# Side-chain swaps in a minibinder against a Salmonella M20 metallopeptidase

Target, a Salmonella M20 metallopeptidase family protein: MKLKTSLLVASLFFSSWSSFASTEEWMKTAVNEQYNDAVQIRRDIHQHAELGNQEFRTQKVVVDFLKKQGIDVVTGWKNAPTAVIGIINPDKKNTIALRTELDALPIKENTGLPFASTMTGKYLGKDGPVSHMCGHDVHMAMLMSAAKILQQKKEKFDNRVVLIFQPAEEGDSLHDPFDKDAPLSGANALVNDGLIEKYDIKHVFGIHVMAR

Starting minibinder, 93 residues: DDDDDDYVVIGIVVDVDDDFDDVDVEVDVNSDDDPEVEVEFDDDDDTVTIIIRFPNGNSSIVELFLPGPGTILLRIGFGGNLVFGPLLFLFFD

Predicted complex (target, then binder):
């Protein structure tokens, strides 16, 4: 009854955790090496913000980046044409899906930053400002940087990694979402196009960073 | 057509204080199941472990290491396998 049983379980857990601590140091190094590139990626996307289902430049930035790393890239999803899917270790069966977002908001940026958005676009037929004021530019840079590291270390894990850059998370800019005739958009469009079944996806992880 | 729509979306929101002194982790699971979520903090190593246990016996483990301001290291495991986690990044100016 029994402290010995608990100690055995804790010992096994701590043994695994010591391995994590060692891995952690190489991860810190990898992050530091990528920091400046990640900043430049984020600022480029931030400055050239695009509305949901109109993210074609952002799509190309992501596609070009992933291909440069040697990551398999899938585009041309029928109901989500701006989506980008990246696949690391395509022949592995234990799939982990990681997800981020491509779209910006129909909001004027008044930050005064040297990379502030001056983009405009049509939101539901009306011209207006466009900016990444919900942090999707940051989330994209995070996943792209993670993808580069995961690709470099692909032989160290037994997982297929599916990277999901979804369009229109904040909403479709082409169709009123409350219109009963509005087509599926964003994540729902990808699911309808068979993304989940194609890669046998069971879990999708999305990570967001917020400042309070 | 009827067996493979069962997927889970796991949202991990990392809320960071102005001074980066306080980091809250919020886990949002979009599932018809009712998973159990356990969060452990290890102040000695600045590590947060999130364990998500599904009724079907499967589990996911997310480990966050917070080595300093603006940096979050993440590792994700499923079914006892470890995946080298994506590296998370800094707030930009």
């Amino acid at each position: 009854m029994k402290l010995k049983t608990s100690l055995l379980v804790a010992s096994l857990f701590f043994s695994s955790w010591s391995s994590f601590a060692s891995t952690e140091e190489w991860m810190k190094t990898a992050v530091n090496e990528q920091y400046n590139d990640a900043v430049q990626i984020r600022r480029d996307i931030h400055q050239h913000a695009e509305l949901g289902n109109q993210e074609f430049r952002t799509q190309k930035v992501v596609v070009d980046f992933l291909k440069k790393q040697g990551i398999d890239v899938v585009t041309g999803w029928k109901n989500a044409p701006t989506a980008v899917i990246g696949i690391i270790n395509p022949d592995k069966k234990n799939t982990i899906a990681l997800r981020t977002e491509l779209d910006a908001l129909p909001i004027k940026e008044n930050t005064g930053l040297p990379f502030a958005s001056t983009m405009t676009g049509k939101y539901l037929g009306k011209d207006g400002p466009v900016s990444h004021m919900c942090g999707h530019d940051v989330h994209m840079a995070m996943l792209m940087s993670a993808a580069k590291i995961l690709q470099q270390k692909k032989e160290k894990f037994d997982n297929r990694v599916v990277l999901i850059f979804q369009p229109a998370e904040e909403g479709d800019s082409l169709h009123d979402p409350f219109d009963k005739d509005a087509p599926l958009s964003g994540a729902n469009a990808l699911v309808n196009d068979g993304l989940i079944e194609k890669y046998d996806i069971k879990h999708v992880f999305g990570i967001h960073v917020m400042a309070r | 057509d009827d067996d493979d729509d069962d997927y889970v979306v796991i949202g991990i929101v990392v809320d960071v204080d102005d001074d980066f002194d306080d980091v809250d982790v919020e886990v949002d699971v979009n599932s018809d199941d009712d998973p159990e979520v356990e969060v452990e903090f290890d102040d000695d190593d600045d590590t947060v472990t999130i364990i998500i246990r599904f009724p079907n016996g499967n589990s996911s483990i997310v480990e966050l290491f917070l080595p300093g301001p603006g940096t979050i290291l993440l590792r994700i495991g499923f079914g006892g396998n470890l995946v080298f986690g994506p590296l998370l990044f800094l707030f930009f100016d």

In the starting model, the binder's first strand paired with target residues K202 to R212 through backbone hydrogen bonds. Its later strands and short helix lay against a largely nonpolar surface that included target M27, V31, Y35, I96, M142 and I207. All structures and binding outcomes here were computed predictions, not measurements. Each step was compared with the incumbent, the best design up to that point.

## 1. P67I and L74E

These swaps were expected to reduce affinity, and the starting design remained the incumbent. Binder P67 had rested against target K28, and L74 against target I207. The variant could not be placed reliably, so its contacts were unknown. Burying a carboxylate beside I207 may have been costly, although losing the loop proline could also have mattered.

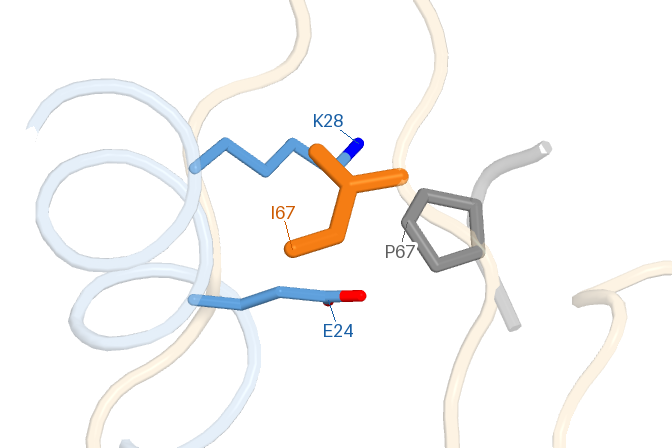
P67I near target E24 and K28, with the variant laid onto the earlier pose, the old side chain gray, the new one orange and target residues blue. Each close-up shows one of several predicted models, with close polar atoms joined by dashes; the text follows the consensus of the predictions, so the two can differ.

## 2. I10V, V14I and F54I

Predicted affinity was essentially unchanged, and the swaps were dropped. The pose shifted, but binder position 10 kept its backbone bonds to target V204 and G206 and its packing on F205, while position 14 stayed paired with target H208 and M210. Both isoleucine and valine are β-branched and suit strands. The smaller I54 only grazed target H203, which F54 had packed against.

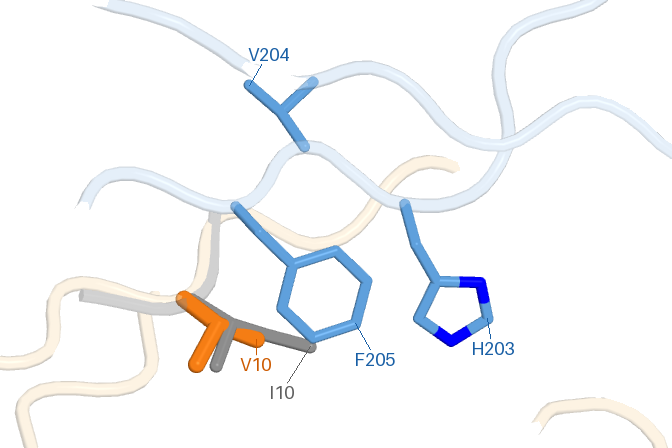
I10V beside target H203, V204 and F205.

## 3. P67D, L90I and F91M

This set left expected affinity about level and was not kept. Binder D67 added a salt bridge to target K28. In the helix, position 90 moved from target Y35 to V209, while position 91 left V209 for A38, V39 and R42. Binder D4 also approached the like-charged target E197, so gains and costs may have cancelled.

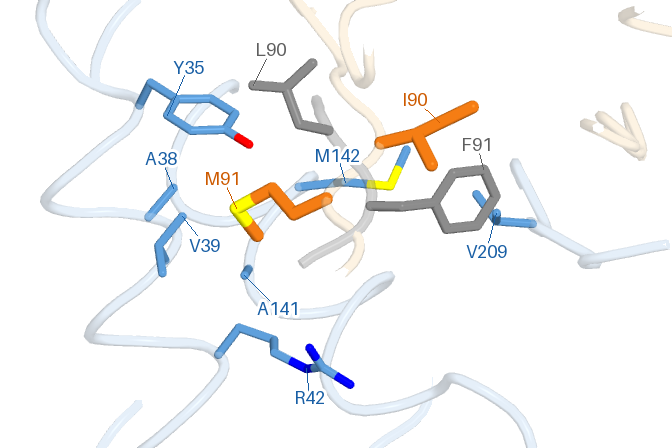
F91M and L90I among target Y35, A38, V39, R42, A141, M142 and V209.

## 4. V14I, L74I and F89R

Together these were expected to enhance affinity, and the variant became the incumbent. Binder I14 preserved the strand pairing, and I74 still met target I207. Whereas F89 had contacted target M142 and V209, R89 lay against Y35, an aromatic residue suited to arginine's long chain and flat cationic tip. The pose shifted and binder F92 reached target A211. No swap could be credited alone.

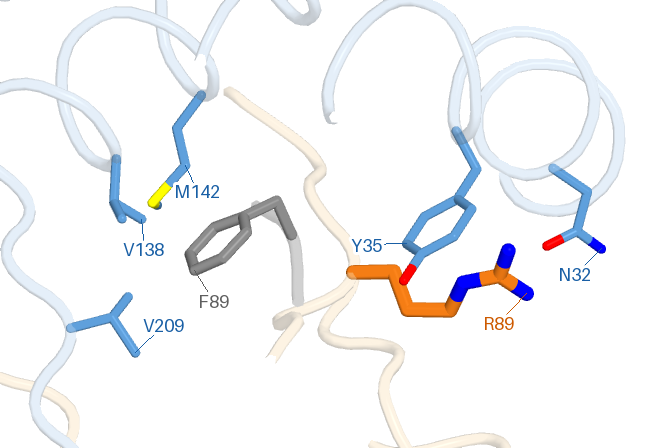
F89R with target N32, Y35, V138, M142 and V209.

## 5. G85E

No appreciable change in affinity was predicted, so glycine stayed. Binder G85 had scarcely reached target M27 and A146, whereas E85 packed against M27 and V31. Binder L82 also gained contacts with target L150 and V161. The cost of placing a charge beside nonpolar residues may have offset the extra packing.

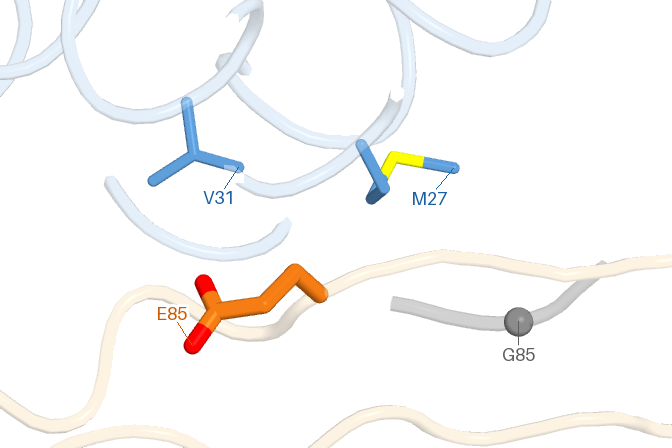
G85E near target M27 and V31, with the old binder laid onto the new pose.

## 6. D15Y, E40L and V83I

Affinity was expected to rise, and all three swaps were carried forward. Binder Y15 gave up the aspartate's salt bridge to target R212 but packed against both R212 and M210, suggesting that nonpolar contact could replace charge pairing. Position 40 had no persistent target contact in either form. V83 had packed on target I96 and N159, whereas I83 only brushed L150, so the contacts explained the gain poorly.

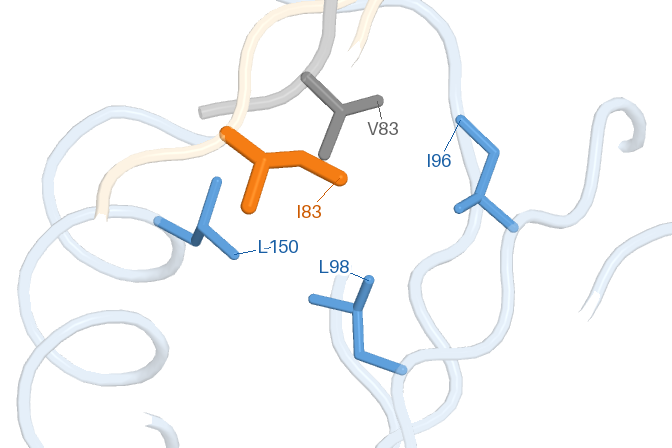
V83I near target I96, L98 and L150, with the old binder laid onto the new pose.

## 7. L88V

This single swap was expected to enhance affinity and gave the next incumbent. Binder L88 by then made only glancing contact with target V209, whereas V88 packed against it. Binder R89 gained a hydrogen bond to target N32, and L90 moved from target Y35 to V138. The shorter side chain probably let the helix sit more snugly.

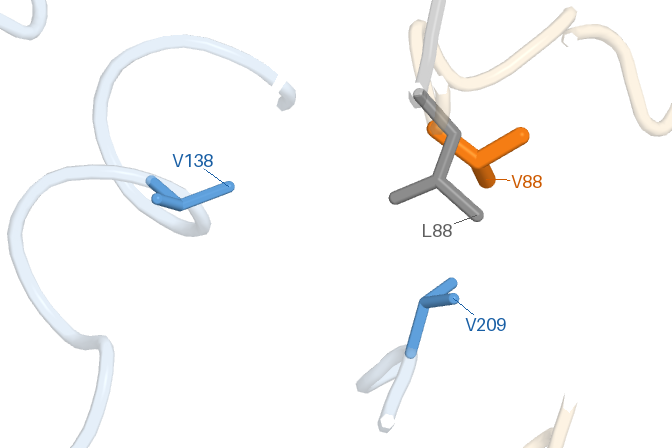
L88V beside target V138 and V209.

## 8. G85E

On the newer background, this swap again made little difference to predicted affinity and was set aside. Binder E85 packed against target M27 and V31, which glycine had hardly touched. Binder E63 and R75 gained hydrogen bonds to target S16, while F65 traded target E24 for W17. Added contact again brought no evident benefit.

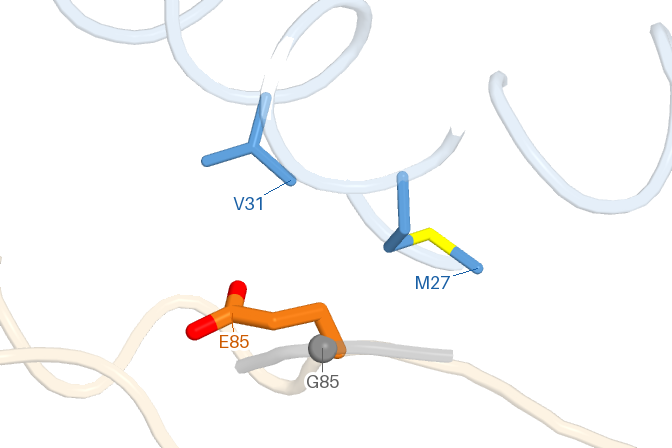
G85E beside target M27 and V31.

## 9. D4L, I12L and L82A

The combination was expected to reduce affinity and was discarded. Binder position 4 lost only a marginal contact with target K202. L12 retained the backbone bonds to target G206 and H208 and added packing on I207. However, L82 had nestled among target I96, L150, F157 and V161, and alanine held none of these contacts. Emptying that hydrophobic pocket was the likeliest cause, though it was not tested alone.

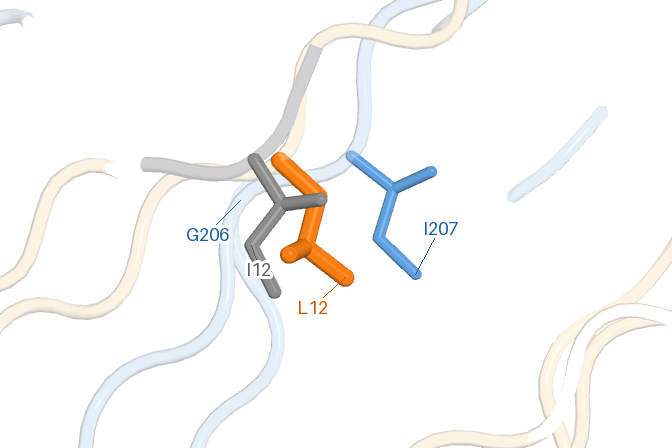
I12L beside target G206 and I207.

## 10. Y15I and P86L

An enhancement of affinity was predicted, and this variant replaced the incumbent. Binder I15 kept the tyrosine's contact with target R212 but not M210. L86 retained the proline's packing on target M142 and extended it to I207, which binder I14 now also met. Binder T71 gained a hydrogen bond to target N32, and L90 returned to target Y35. Fuller hydrophobic enclosure of I207 plausibly contributed.

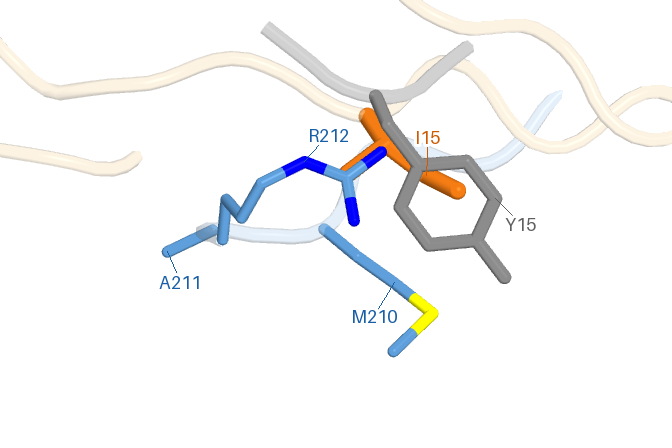
Y15I beside target M210, A211 and R212.

## 11. G11D, V88M and F91P

Expected affinity fell, so the incumbent stood. Binder G11 had only skimmed target G206, whereas D11 formed a salt bridge with R99 and a hydrogen bond with H208. In a shifted pose, position 88 left target M142 and V209 for A38. Position 91 abandoned target V138, V209, M210 and A211 for R42. Proline lacks a backbone NH and may have distorted the helix, with the lost packing outweighing the new polar bonds.

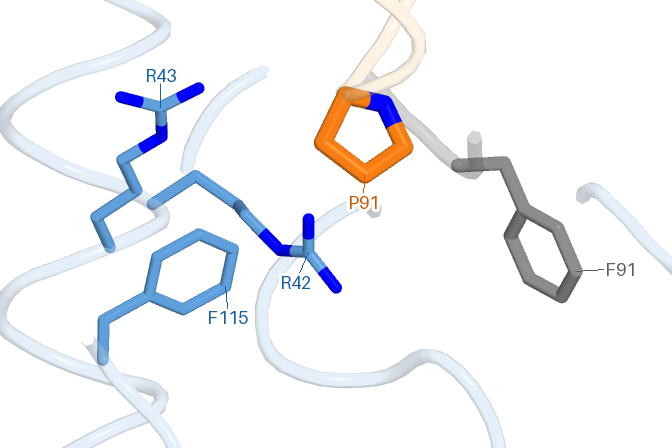
F91P near target R42, R43 and F115, with the old binder laid onto the new pose.

## 12. G11Y, I15V and F78W

These swaps were predicted to be roughly neutral for affinity and were not adopted. Binder Y11 hardly engaged target R99 or G206 despite its bulk, and V15 kept the contact with target R212. W78 stayed on target H203, exchanged F205 for I96 and gained a backbone hydrogen bond to N159. The larger rings apparently redistributed contact without improving the fit.

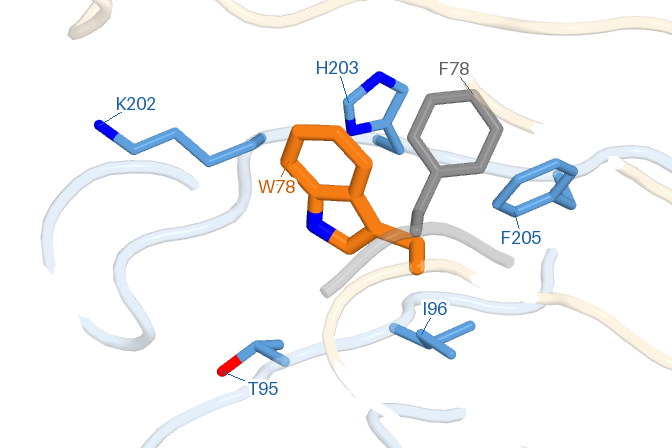
F78W among target T95, I96, K202, H203 and F205.

## 13. Y7S, G11D and L82K

This trio was expected to reduce affinity sharply, and none was retained. Binder S7 still touched target I196 and K202, as the larger tyrosine had, and D11 again bonded to target R99 and H208. K82 withdrew from the leucine's pocket of target I96, F157 and V161, only grazing D158 and N159, and the pose shifted. As with alanine, the pocket was vacated, here probably because it could not accommodate a charge.

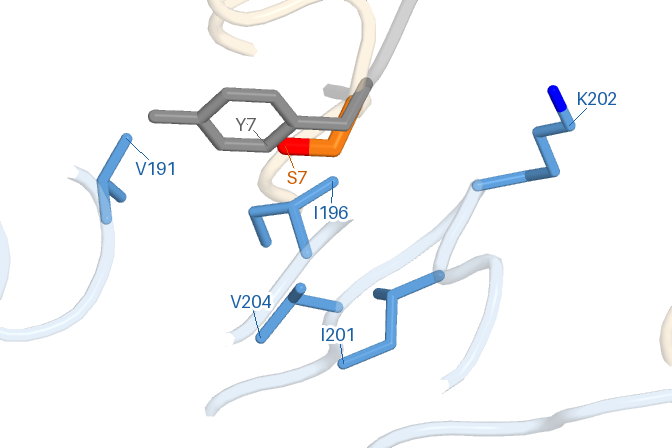
Y7S among target V191, I196, I201, K202 and V204.

## 14. I83S and F92R

A large reduction in affinity was predicted, leaving the incumbent in place. Binder I83 had by then settled against target T23, and F92 against target A211, but neither polar replacement held a lasting contact. The pose moved, and binder I14, P67 and T71 lost interactions with target I207, K28 and N32, respectively. Either original residue may have steadied the wider interface.

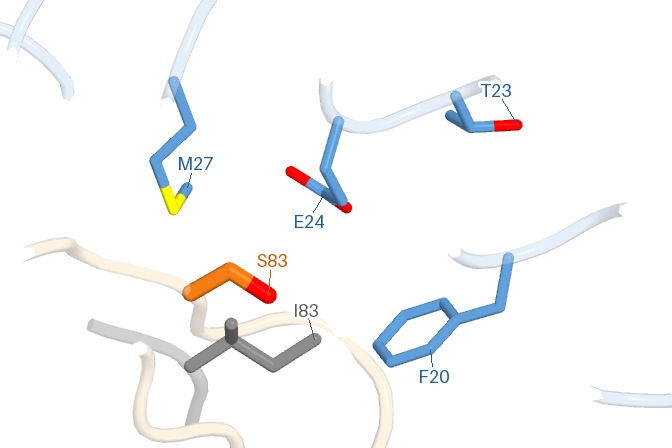
I83S near target F20, T23, E24 and M27.

## 15. I10V, G11D and F91L

These swaps were expected to enhance affinity and were kept. Binder V10 preserved the strand pairing and the packing on target F205, though not H203. D11 again engaged target R99 and H208, and binder V13 also met H208. L91 lost the phenylalanine's contact with target V138 but held V209, M210 and A211. The aspartate may have paid off because the hydrophobic anchors now stayed in place, but its effect was never isolated.

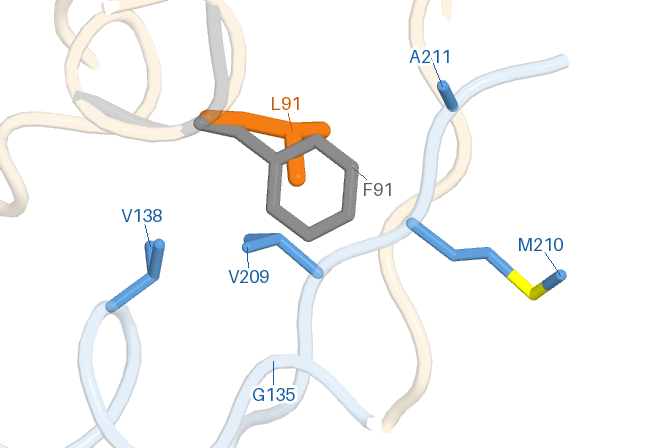
F91L with target G135, V138, V209, M210 and A211.

## Final design

The best design came from step 15: DDDDDDYVVVDIVIIVDDDFDDVDVEVDVNSDDDPEVEVLFDDDDDTVTIIIRFPNGNSSIVELFLPGPGTILIRIGFGGNLIFGLLVRLLFD

It differed from the start by I10V, G11D, V14I, D15I, E40L, L74I, V83I, P86L, L88V, F89R and F91L. Its interface was modelled with confidence, and its expected affinity was far higher than that of the starting design.

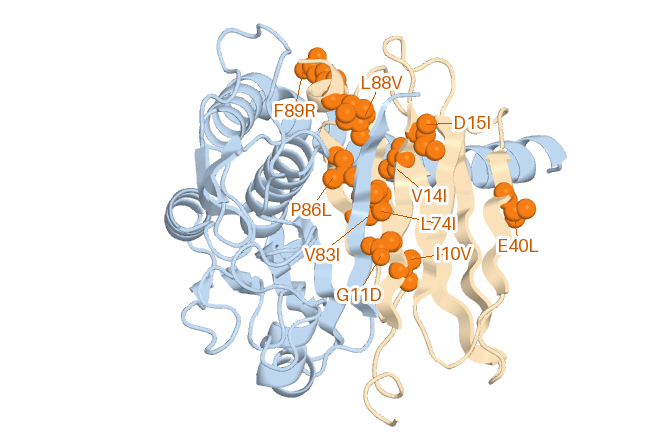
The final complex, with the target pale blue, the binder pale orange and side chains differing from the start as orange spheres.

## What the predictions favored

The predictions favored a binder strand paired with target K202 to R212 through the backbones of positions 8, 10, 12, 14 and 16, all valine or isoleucine in the final design. Aspartate at binder 11 complemented target R99 and H208, but did not rescue variants that lost hydrophobic packing.

Nonpolar side chains carried much of the remaining interface. Binder L82 filled the pocket of target I96, F157 and V161, binder I74 and L86 covered target I207, and binder L90 spanned target Y35 to M142. Binder V88, L91 and F92 lined target V209 to A211, with valine preferred to leucine at 88. Arginine was accommodated at binder 89, beside target Y35.

Combinations to avoid, as modelled, included those with alanine or lysine at binder 82, glutamate at 74, methionine at 88 with proline at 91, or serine at 83 with arginine at 92. Glutamate at 85 added contact without a predicted gain.